# Varying a minibinder against the E. coli chaperone SfmC

SfmC is a probable fimbrial chaperone from Escherichia coli. The site addressed here centres on a beta strand and its neighbouring loops, where a 73-residue minibinder lays its own strands alongside the target's.

Target sequence: AGGIALGATRIIYPADAKQTAVWIRNSHTNERFLVNSWIENSSGVKEKSFIITPPLFVSEPKSENTLRIIYTGPPLAADRESLFWMNVKTIPSVDKNALNGRNVLQLAILSRMKLFLRPIQLQELPAEAPDTLKFSRSGNYINVHNPSPFYVTLVNLQVGSQKLGNAMAAPRVNSQIPLPSGVQGKLKFQTVNDYGSVTPVREVNLN

Starting binder sequence: VKLRLLYNLDLRLNPDIEYYFVVYFYVDGRPYRIRTKIEGFDPGGDLRAQIVRAILEAVKRRVPEVTGFEVVD

The two are predicted to dock like this:
């Protein structure tokens, strides 16, 4: 057995970096995959200001390939991170015997990773950003104020016994998280740090 | 109609990555492409079975004539 693995779960791109890289590894003993990669902006539209090389390649069994990521666009906000999405689509090799006849469904997996273009002169620390968040309740929403310059990814969210989907608090703005009617209790959540690790549980009262 | 699903993935989900299935198939010569988010799965459970069920649900919503899969390794 084996599979496709990425060398990171998120990418931090320092704003002055000439490039960054992420590896992709095929640990499968005898299967090859076609790998297609591209970057989208925060609205889900392909982003011309990034180059990925190679954008398309065949990942051989037991191989590792490096994806190089290059920002070529104008300077972005100097006081906060800018969010992009790296897409990596993997299409497995097809067994010819399994293609006999019609009505075959082929499956590919698309992995979408956060890519943060991070200004170089921020005085705040990314690890402290989760502790700066302010939460309140407004009707069927949790309001999240993020005064920090960093995106904060929220996972394992729960209010009382009600589990909620993942969320991300954009820097220096308020964000809203849907909350079903009638749900009561403290908000529990964890965050994901620069290294892709889930941080310890935090609890806050909703106002 | 039943479709033959070629399944040869060994996928391990990471909570920091968003995953989508992209499925390609034909029904009566007509091509379809469906992209659907993979979410709400039990990482300790049978991931393959959960994936197959999610794909079937997505396909049936788009093409109700599809009634099931014959899974091929």
């Amino acid at each position: 057995a084996g599979g496709i693995a990425l060398g990171a779960t998120r990418i931090i791109y320092p704003a002055d970096a000439k490039q960054t890289a992420v590896w992709i590894r095929n640990s499968h003993t005898n299967e090859r995959f076609l790998v297609n990669s591209w970057i989208e902006n925060s609205s889900g539209v392909k982003e011309k200001s990034f180059i990925i090389t190679p954008p398309l390649f065949v990942s051989e069994p037991k191989s590792e390939n490096t994806l190089r990521i290059i920002y070529t666009g104008p300077p972005l906000a100097a006081d906060r991170e800018s969010l992009f999405w790296m897409n990596v689509k993997t299409i497995p090799s097809v067994d010819k015997n399994a293609l006999n006849g019609r009505n075959v469904l082929q499956l590919a997996i698309l992995s979408r990773m956060k890519l943060f273009l991070r200004p170089i002169q921020l005085q705040e620390l990314p690890a402290e950003a989760p502790d700066t968040l302010k939460f309140s309740r407004s009707g069927n929403y949790i309001n999240v104020h993020n005064p920090s310059p960093f995106y904060v990814t929220l996972v394992n969210l729960q209010v009382g016994s009600q589990k909620l989907g993942n969320a991300m608090a954009a820097p220096r703005v308020n964000s809203q998280i849907p909350l079903p009617s009638g749900v009561q209790g403290k908000l529990k959540f964890q965050t994901v740090n620069d290294y892709g690790s889930v941080t310890p549980v935090r609890e806050v009262n909703l106002n | 109609v039943k479709l033959r699903l070629l399944y040869n993935l060994d996928l391990r989900l990471n909570p920091d990555i968003e995953y989508y299935f992209v499925v390609y198939f034909y029904v009566d010569g007509r091509p379809y492409r469906i992209r659907t988010k993979i979410e709400g799965f039990d990482p300790g459970g049978d991931l393959r079975a959960q994936i197959v069920r999610a794909i079937l649900e997505a396909v049936k919503r788009r093409v109700p004539e599809v009634t099931g899969f014959e899974v091929v390794d």

Every structure and every effect on binding described here is computed, not measured. Each variant is compared with the parent sequence, the best design up to that point, and its mutations carry forward only if it ranks higher.

## L9N/V23H

Binder L9 lies in a loop against target L107 and I109, while V23, in the binder's second strand, touches target L105. Following L9N/V23H, the complex is predicted to be about equally stable.

N9 keeps only the I109 contact, and H23 still meets L105. New hydrogen bonds from the loop to target E31 and G2 may offset the lost packing. The parent sequence stays.

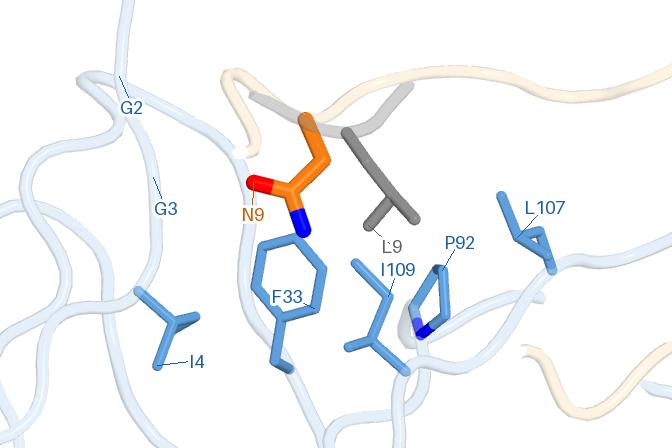
L9N near target L107 and I109, with the old side chain gray, the new one orange and target residues blue. Only one of the repeated predictions is pictured each time, with dashes for its possible hydrogen bonds; some don't hold up in repeat predictions, and the text doesn't count them.

## Y26T

Y26, in the binder's second strand, only grazes target N103 and V104. Compared with the parent sequence, Y26T is predicted to bind better, and it carries forward.

T26 hydrogen-bonds to the backbone of target R102 and V104, and binder D28 gains backbone pairing with R102. Threonine is small and favors strands, so it plausibly lets the two chains pair over a longer stretch.

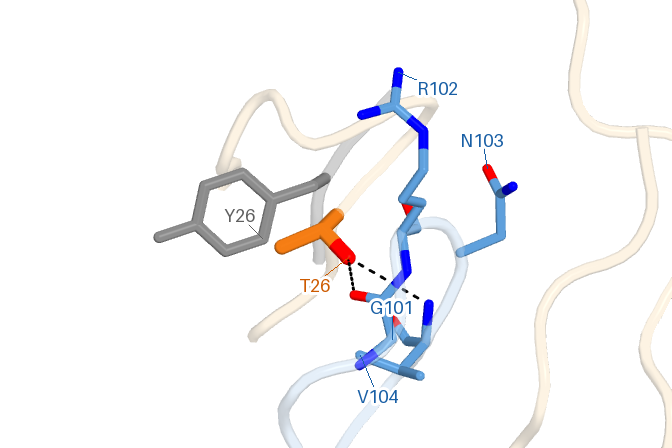
Y26T beside target G101, R102, N103 and V104.

## Y7M

Binder loop residue Y7 rests against target L107. With Y7M in place, the binder roughly matches the parent sequence in predicted binding.

M7 hardly reaches L107, and binder L6 shifts from target A98 and L99 to V94 and V104. The tyrosine's contact appears dispensable, but the mutation is not kept.

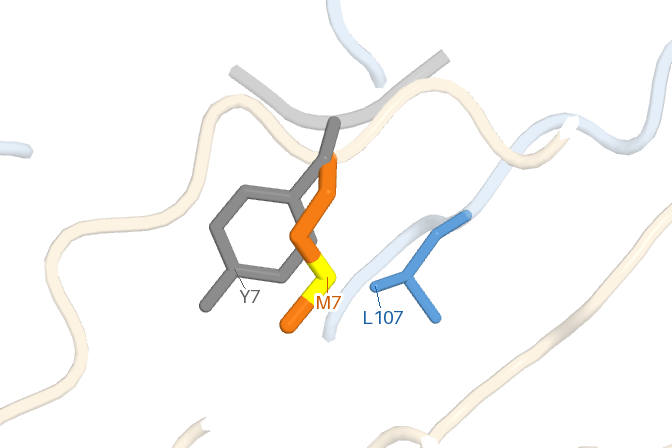
Y7M beside target L107.

## L9T/D10L/Y24Q

Binder L9 contacts target L107 and I109, D10 touches target G2, and Y24 hydrogen-bonds to target K89 while pairing with the Q106 backbone. Should L9T/D10L/Y24Q be made, predicted recognition of the target will probably deteriorate, so the parent sequence stands.

T9 loses both hydrophobic contacts, although L10 picks up I109. Q24 preserves the pairing but drops the K89 bond. Either loss could matter, and this variant cannot separate them.

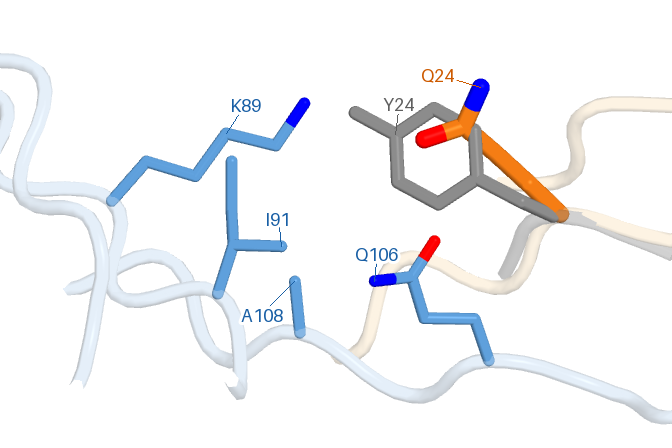
Y24Q among target K89, I91, Q106 and A108.

## L9F

Phenylalanine replaces binder L9 against target L107 and I109. Once L9F is made, the binder is expected to grip about as tightly as the parent sequence.

The ring touches the same pair, while binder L11 loses its contact with I109. Extra hydrophobic bulk seems to add nothing here, and the leucine stays.

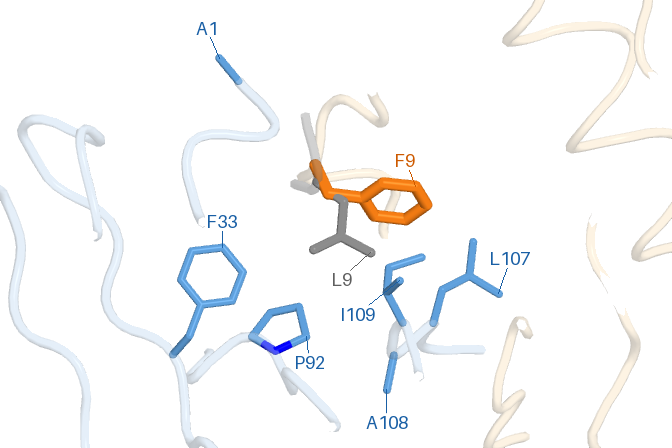
L9F near target F33, P92, L107 and I109.

## V22I

V22, in the binder's second strand, pairs with the backbone of target A108 and touches K89. Following V22I, the modelled complex is about as stable as before.

I22 trades K89 for packing against target A108 and L110, while binder R35 loses its L110 contact. This looks like an even exchange, and the parent sequence is unchanged.

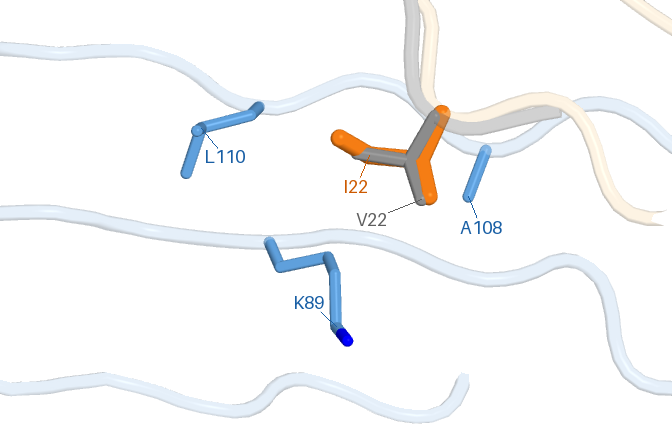
V22I beside target K89, A108 and L110.

## L9Q/V22I/I51T

Binder L9 sits against target L107 and I109, V22 meets target K89 and A108, and helix residue I51 just brushes L107. Against the parent sequence, L9Q/V22I/I51T comes out better in predicted binding, and all three mutations carry forward.

Q9 packs against target F33, T90 and I109 and hydrogen-bonds to T90 and the backbones of T90 and L107. I22 adds target L110, while T51 remains marginal. Glutamine may be long enough to combine packing with polar bonds that asparagine and threonine do not make here. V22I alone is neutral, so Q9 is a plausible source of the gain, though it is never tested by itself.

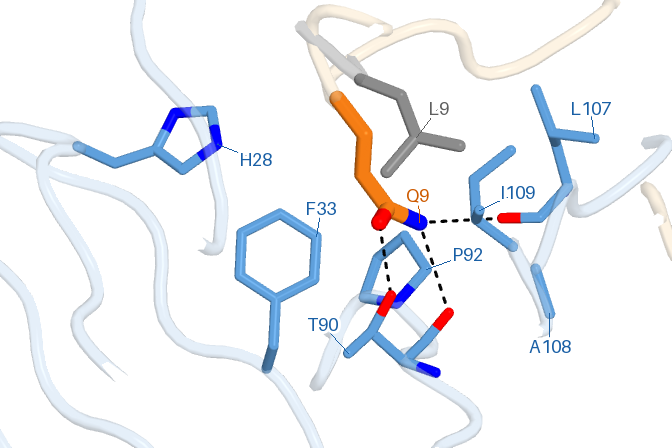
L9Q among target F33, T90, L107 and I109.

## D10E/Y20D/R35Q

Binder D10 hydrogen-bonds to target G2, Y20 lies across target L110 and R112, and R35, in the third strand, holds a like charge near R112. With D10E/Y20D/R35Q in place, the binder is predicted to perform much like the parent sequence, which is retained.

E10 keeps the G2 bond, D20 forms a salt bridge with R112 and still touches L110, and Q35 removes a positive charge. However, binder K37 now approaches R112. The salt bridge may merely compensate for the lost aromatic packing.

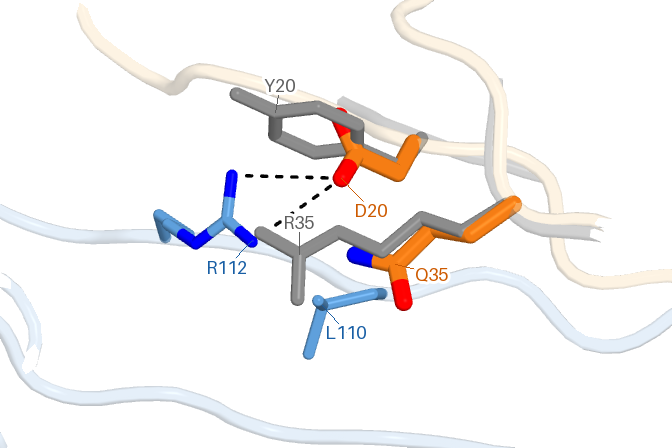
Y20D and R35Q beside target L110 and R112.

## D16W

Binder loop residue D16 forms salt bridges with target R10 and K114, hydrogen-bonds to target T9 and touches V192. Should D16W be made, recognition is predicted to continue essentially unaltered.

W16 instead lies against target V155, V192 and V198 and bonds to the G196 backbone. Hydrophobic burial apparently substitutes for the charged network. The parent sequence keeps D16.

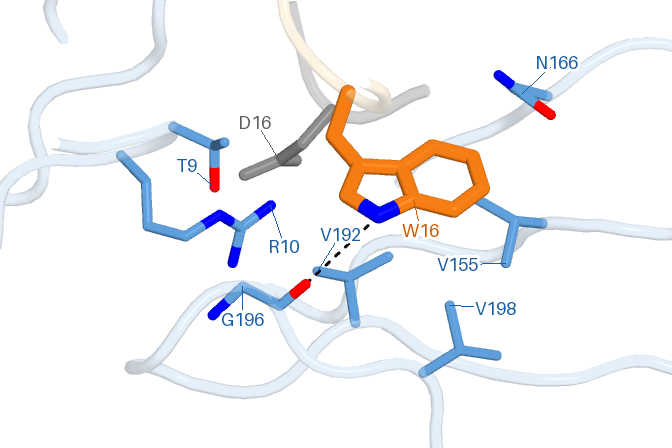
D16W among target T9, R10, V155, V192, G196 and V198.

## Y20A/F25V

In the binder's second strand, Y20 covers target L110 and R112, and F25 contacts target L105. Once Y20A/F25V is made, the binder is expected to grip more loosely than the parent sequence, and both mutations are dropped.

A20 retains only backbone pairing, whereas V25 still touches L105. Unlike aspartate, alanine offers nothing in place of the tyrosine's packing, which may explain the decline, although the smaller residue at position 25 could contribute.

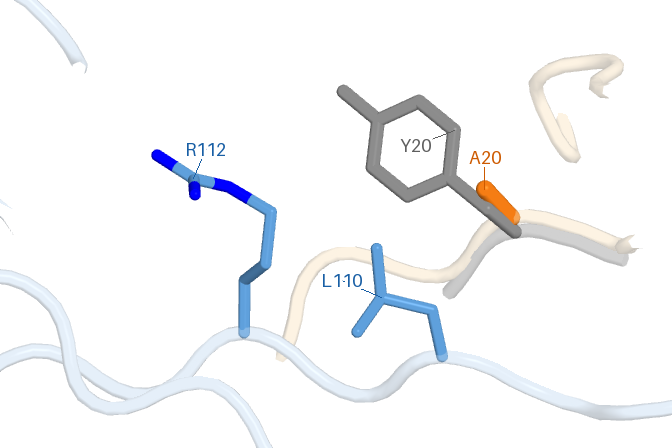
Y20A beside target L110 and R112.

## L6R/V23I

L6, in the binder's first strand, touches target V104 and pairs with the L105 backbone, while V23 contacts target L105 and L107. Following L6R/V23I, the computed stability of the complex is about the same, and the parent sequence stays.

R6 gains a salt bridge with target E31 but leaves V104. I23 loses L107, and binder Q9 loses its bonds to the target backbone. Gains and losses may cancel.

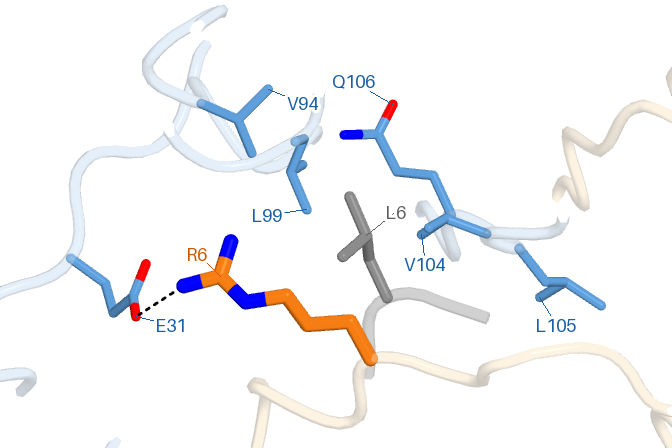
L6R near target E31, V104 and L105.

## V23I/F69L

Binder V23 touches target L105 and L107, and F69, in the fourth strand, also rests on L105. Set against the parent sequence, V23I/F69L gives better predicted binding, and both mutations carry forward.

I23 contacts only L105, which L69 scarcely reaches. Binder L5 gains target L107, but binder L6 loses its backbone pairing. These contacts do not explain the improvement. Altered packing within the binder is possible, and neither mutation can be credited alone.

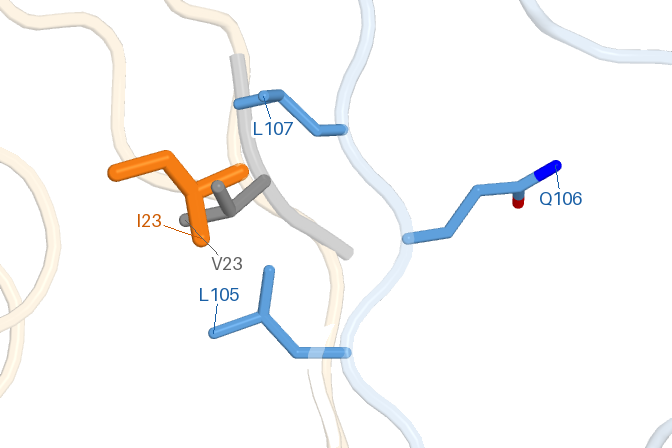
V23I beside target L105, Q106 and L107.

## L5W/L6K/R35Q

Binder L5 touches target L107, L6 touches target V94, and R35 sits near target R112. With L5W/L6K/R35Q in place, the binder is predicted to be on a par with the parent sequence, which stands.

W5 spans target L105 and L107, K6 forms a salt bridge with target E31, and Q35 removes a like-charge pairing. Lost contacts at binder N8, D10 and I22 may balance these gains.

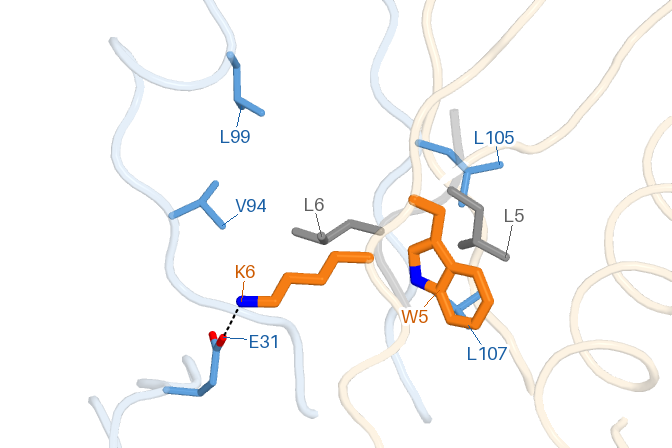
L6K and L5W near target E31, V94, L105 and L107.

## K2R/L6K

In the binder's first strand, K2 skims target N103 and L6 rests on target V94. Should K2R/L6K be made, modelled recognition will remain much the same, so neither mutation is kept.

R2 stays peripheral, and K6 again pairs with target E31. That salt bridge seems worth about as much as the packing it replaces, perhaps because charged groups must shed water to pair.

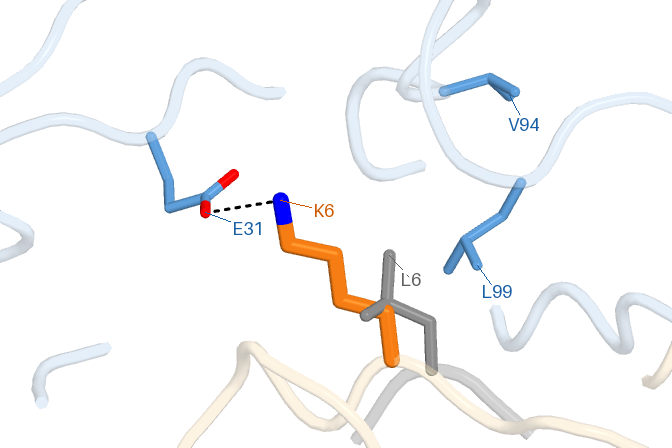
L6K near target E31, V94 and L99.

## L5F/E57A

Binder L5 contacts target L107, while E57, in the binder's helix, has no consistent target contact. Once L5F/E57A is made, the predicted grip is about as tight as that of the parent sequence, which is retained.

F5 reaches both target L105 and L107, but binder Q9 loses target I109. As with tryptophan, a larger side chain here appears to add contact without net benefit.

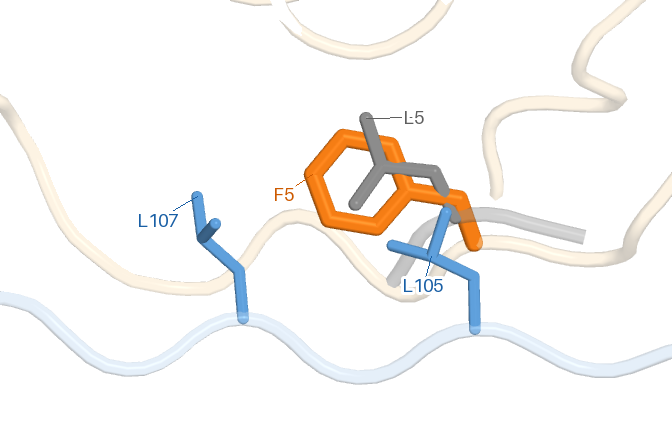
L5F beside target L105 and L107.

## P15Y/I55V

Binder loop residue P15 lies at the fringe of target V155, N166 and V198, and helix residue I55 contacts target L105 and L107. Following P15Y/I55V, the complex is predicted to be about equally stable, and the parent sequence stays.

Y15 packs against target V192 and V198 and bonds to the backbones of G196 and V198, while V55 keeps both leucine contacts. The new contacts may be worth little, or the smaller valine may offset them.

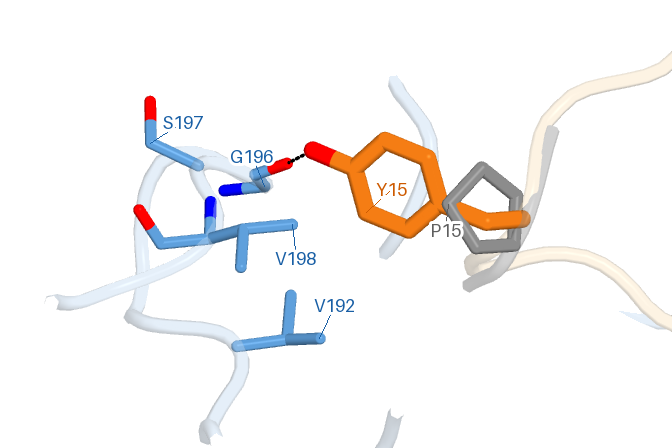
P15Y beside target V192, G196, S197 and V198.

## What SfmC wants from a binder

The best design carries L9Q/V22I/V23I/Y26T/I51T/F69L. Its interface is modelled with confidence, and it is predicted to bind far better than the starting sequence.

Final binder sequence: VKLRLLYNQDLRLNPDIEYYFIIYFTVDGRPYRIRTKIEGFDPGGDLRAQTVRAILEAVKRRVPEVTGLEVVD

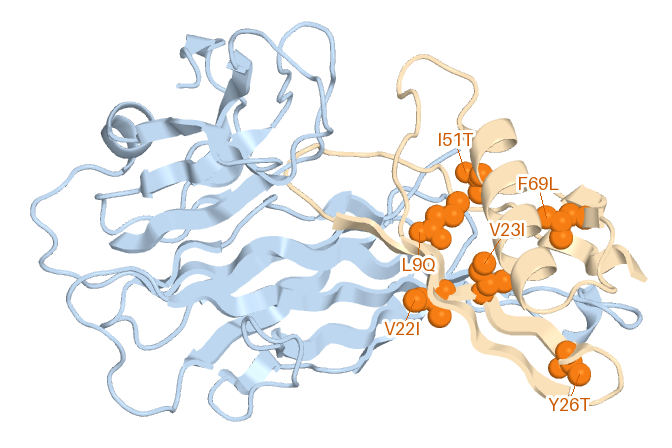
The whole final complex, with the target pale blue, the binder pale orange and side chains that differ from the start as orange spheres.

The predictions favor backbone pairing along target N103 to R112, supplied by binder positions 4, 18, 20, 22 and 24. Hydrophobic side chains at binder positions 3, 5, 21, 23, 25 and 55 cover target L105, L107 and I109.

In the binder, threonine is favored over tyrosine at 26, although its hydrogen bonds are not a steady feature of the final model. Glutamine at 9, reaching target T90, is favored in combination with I22 and T51, and I23 is favored together with L69. Binder position 20 seems to need a side chain that engages target L110 and R112, through aromatic packing or an opposite charge. Position 16 accepts aspartate or tryptophan, and position 6 accepts leucine or a positive residue facing target E31.

The predictions argue against shrinking binder Y20 and F25 together and, less firmly, against giving up both the packing at position 9 and the bond from Y24 to target K89. Larger aromatics at binder positions 5, 9, 15 and 16 are tolerated, but bring no predicted gain in these variants.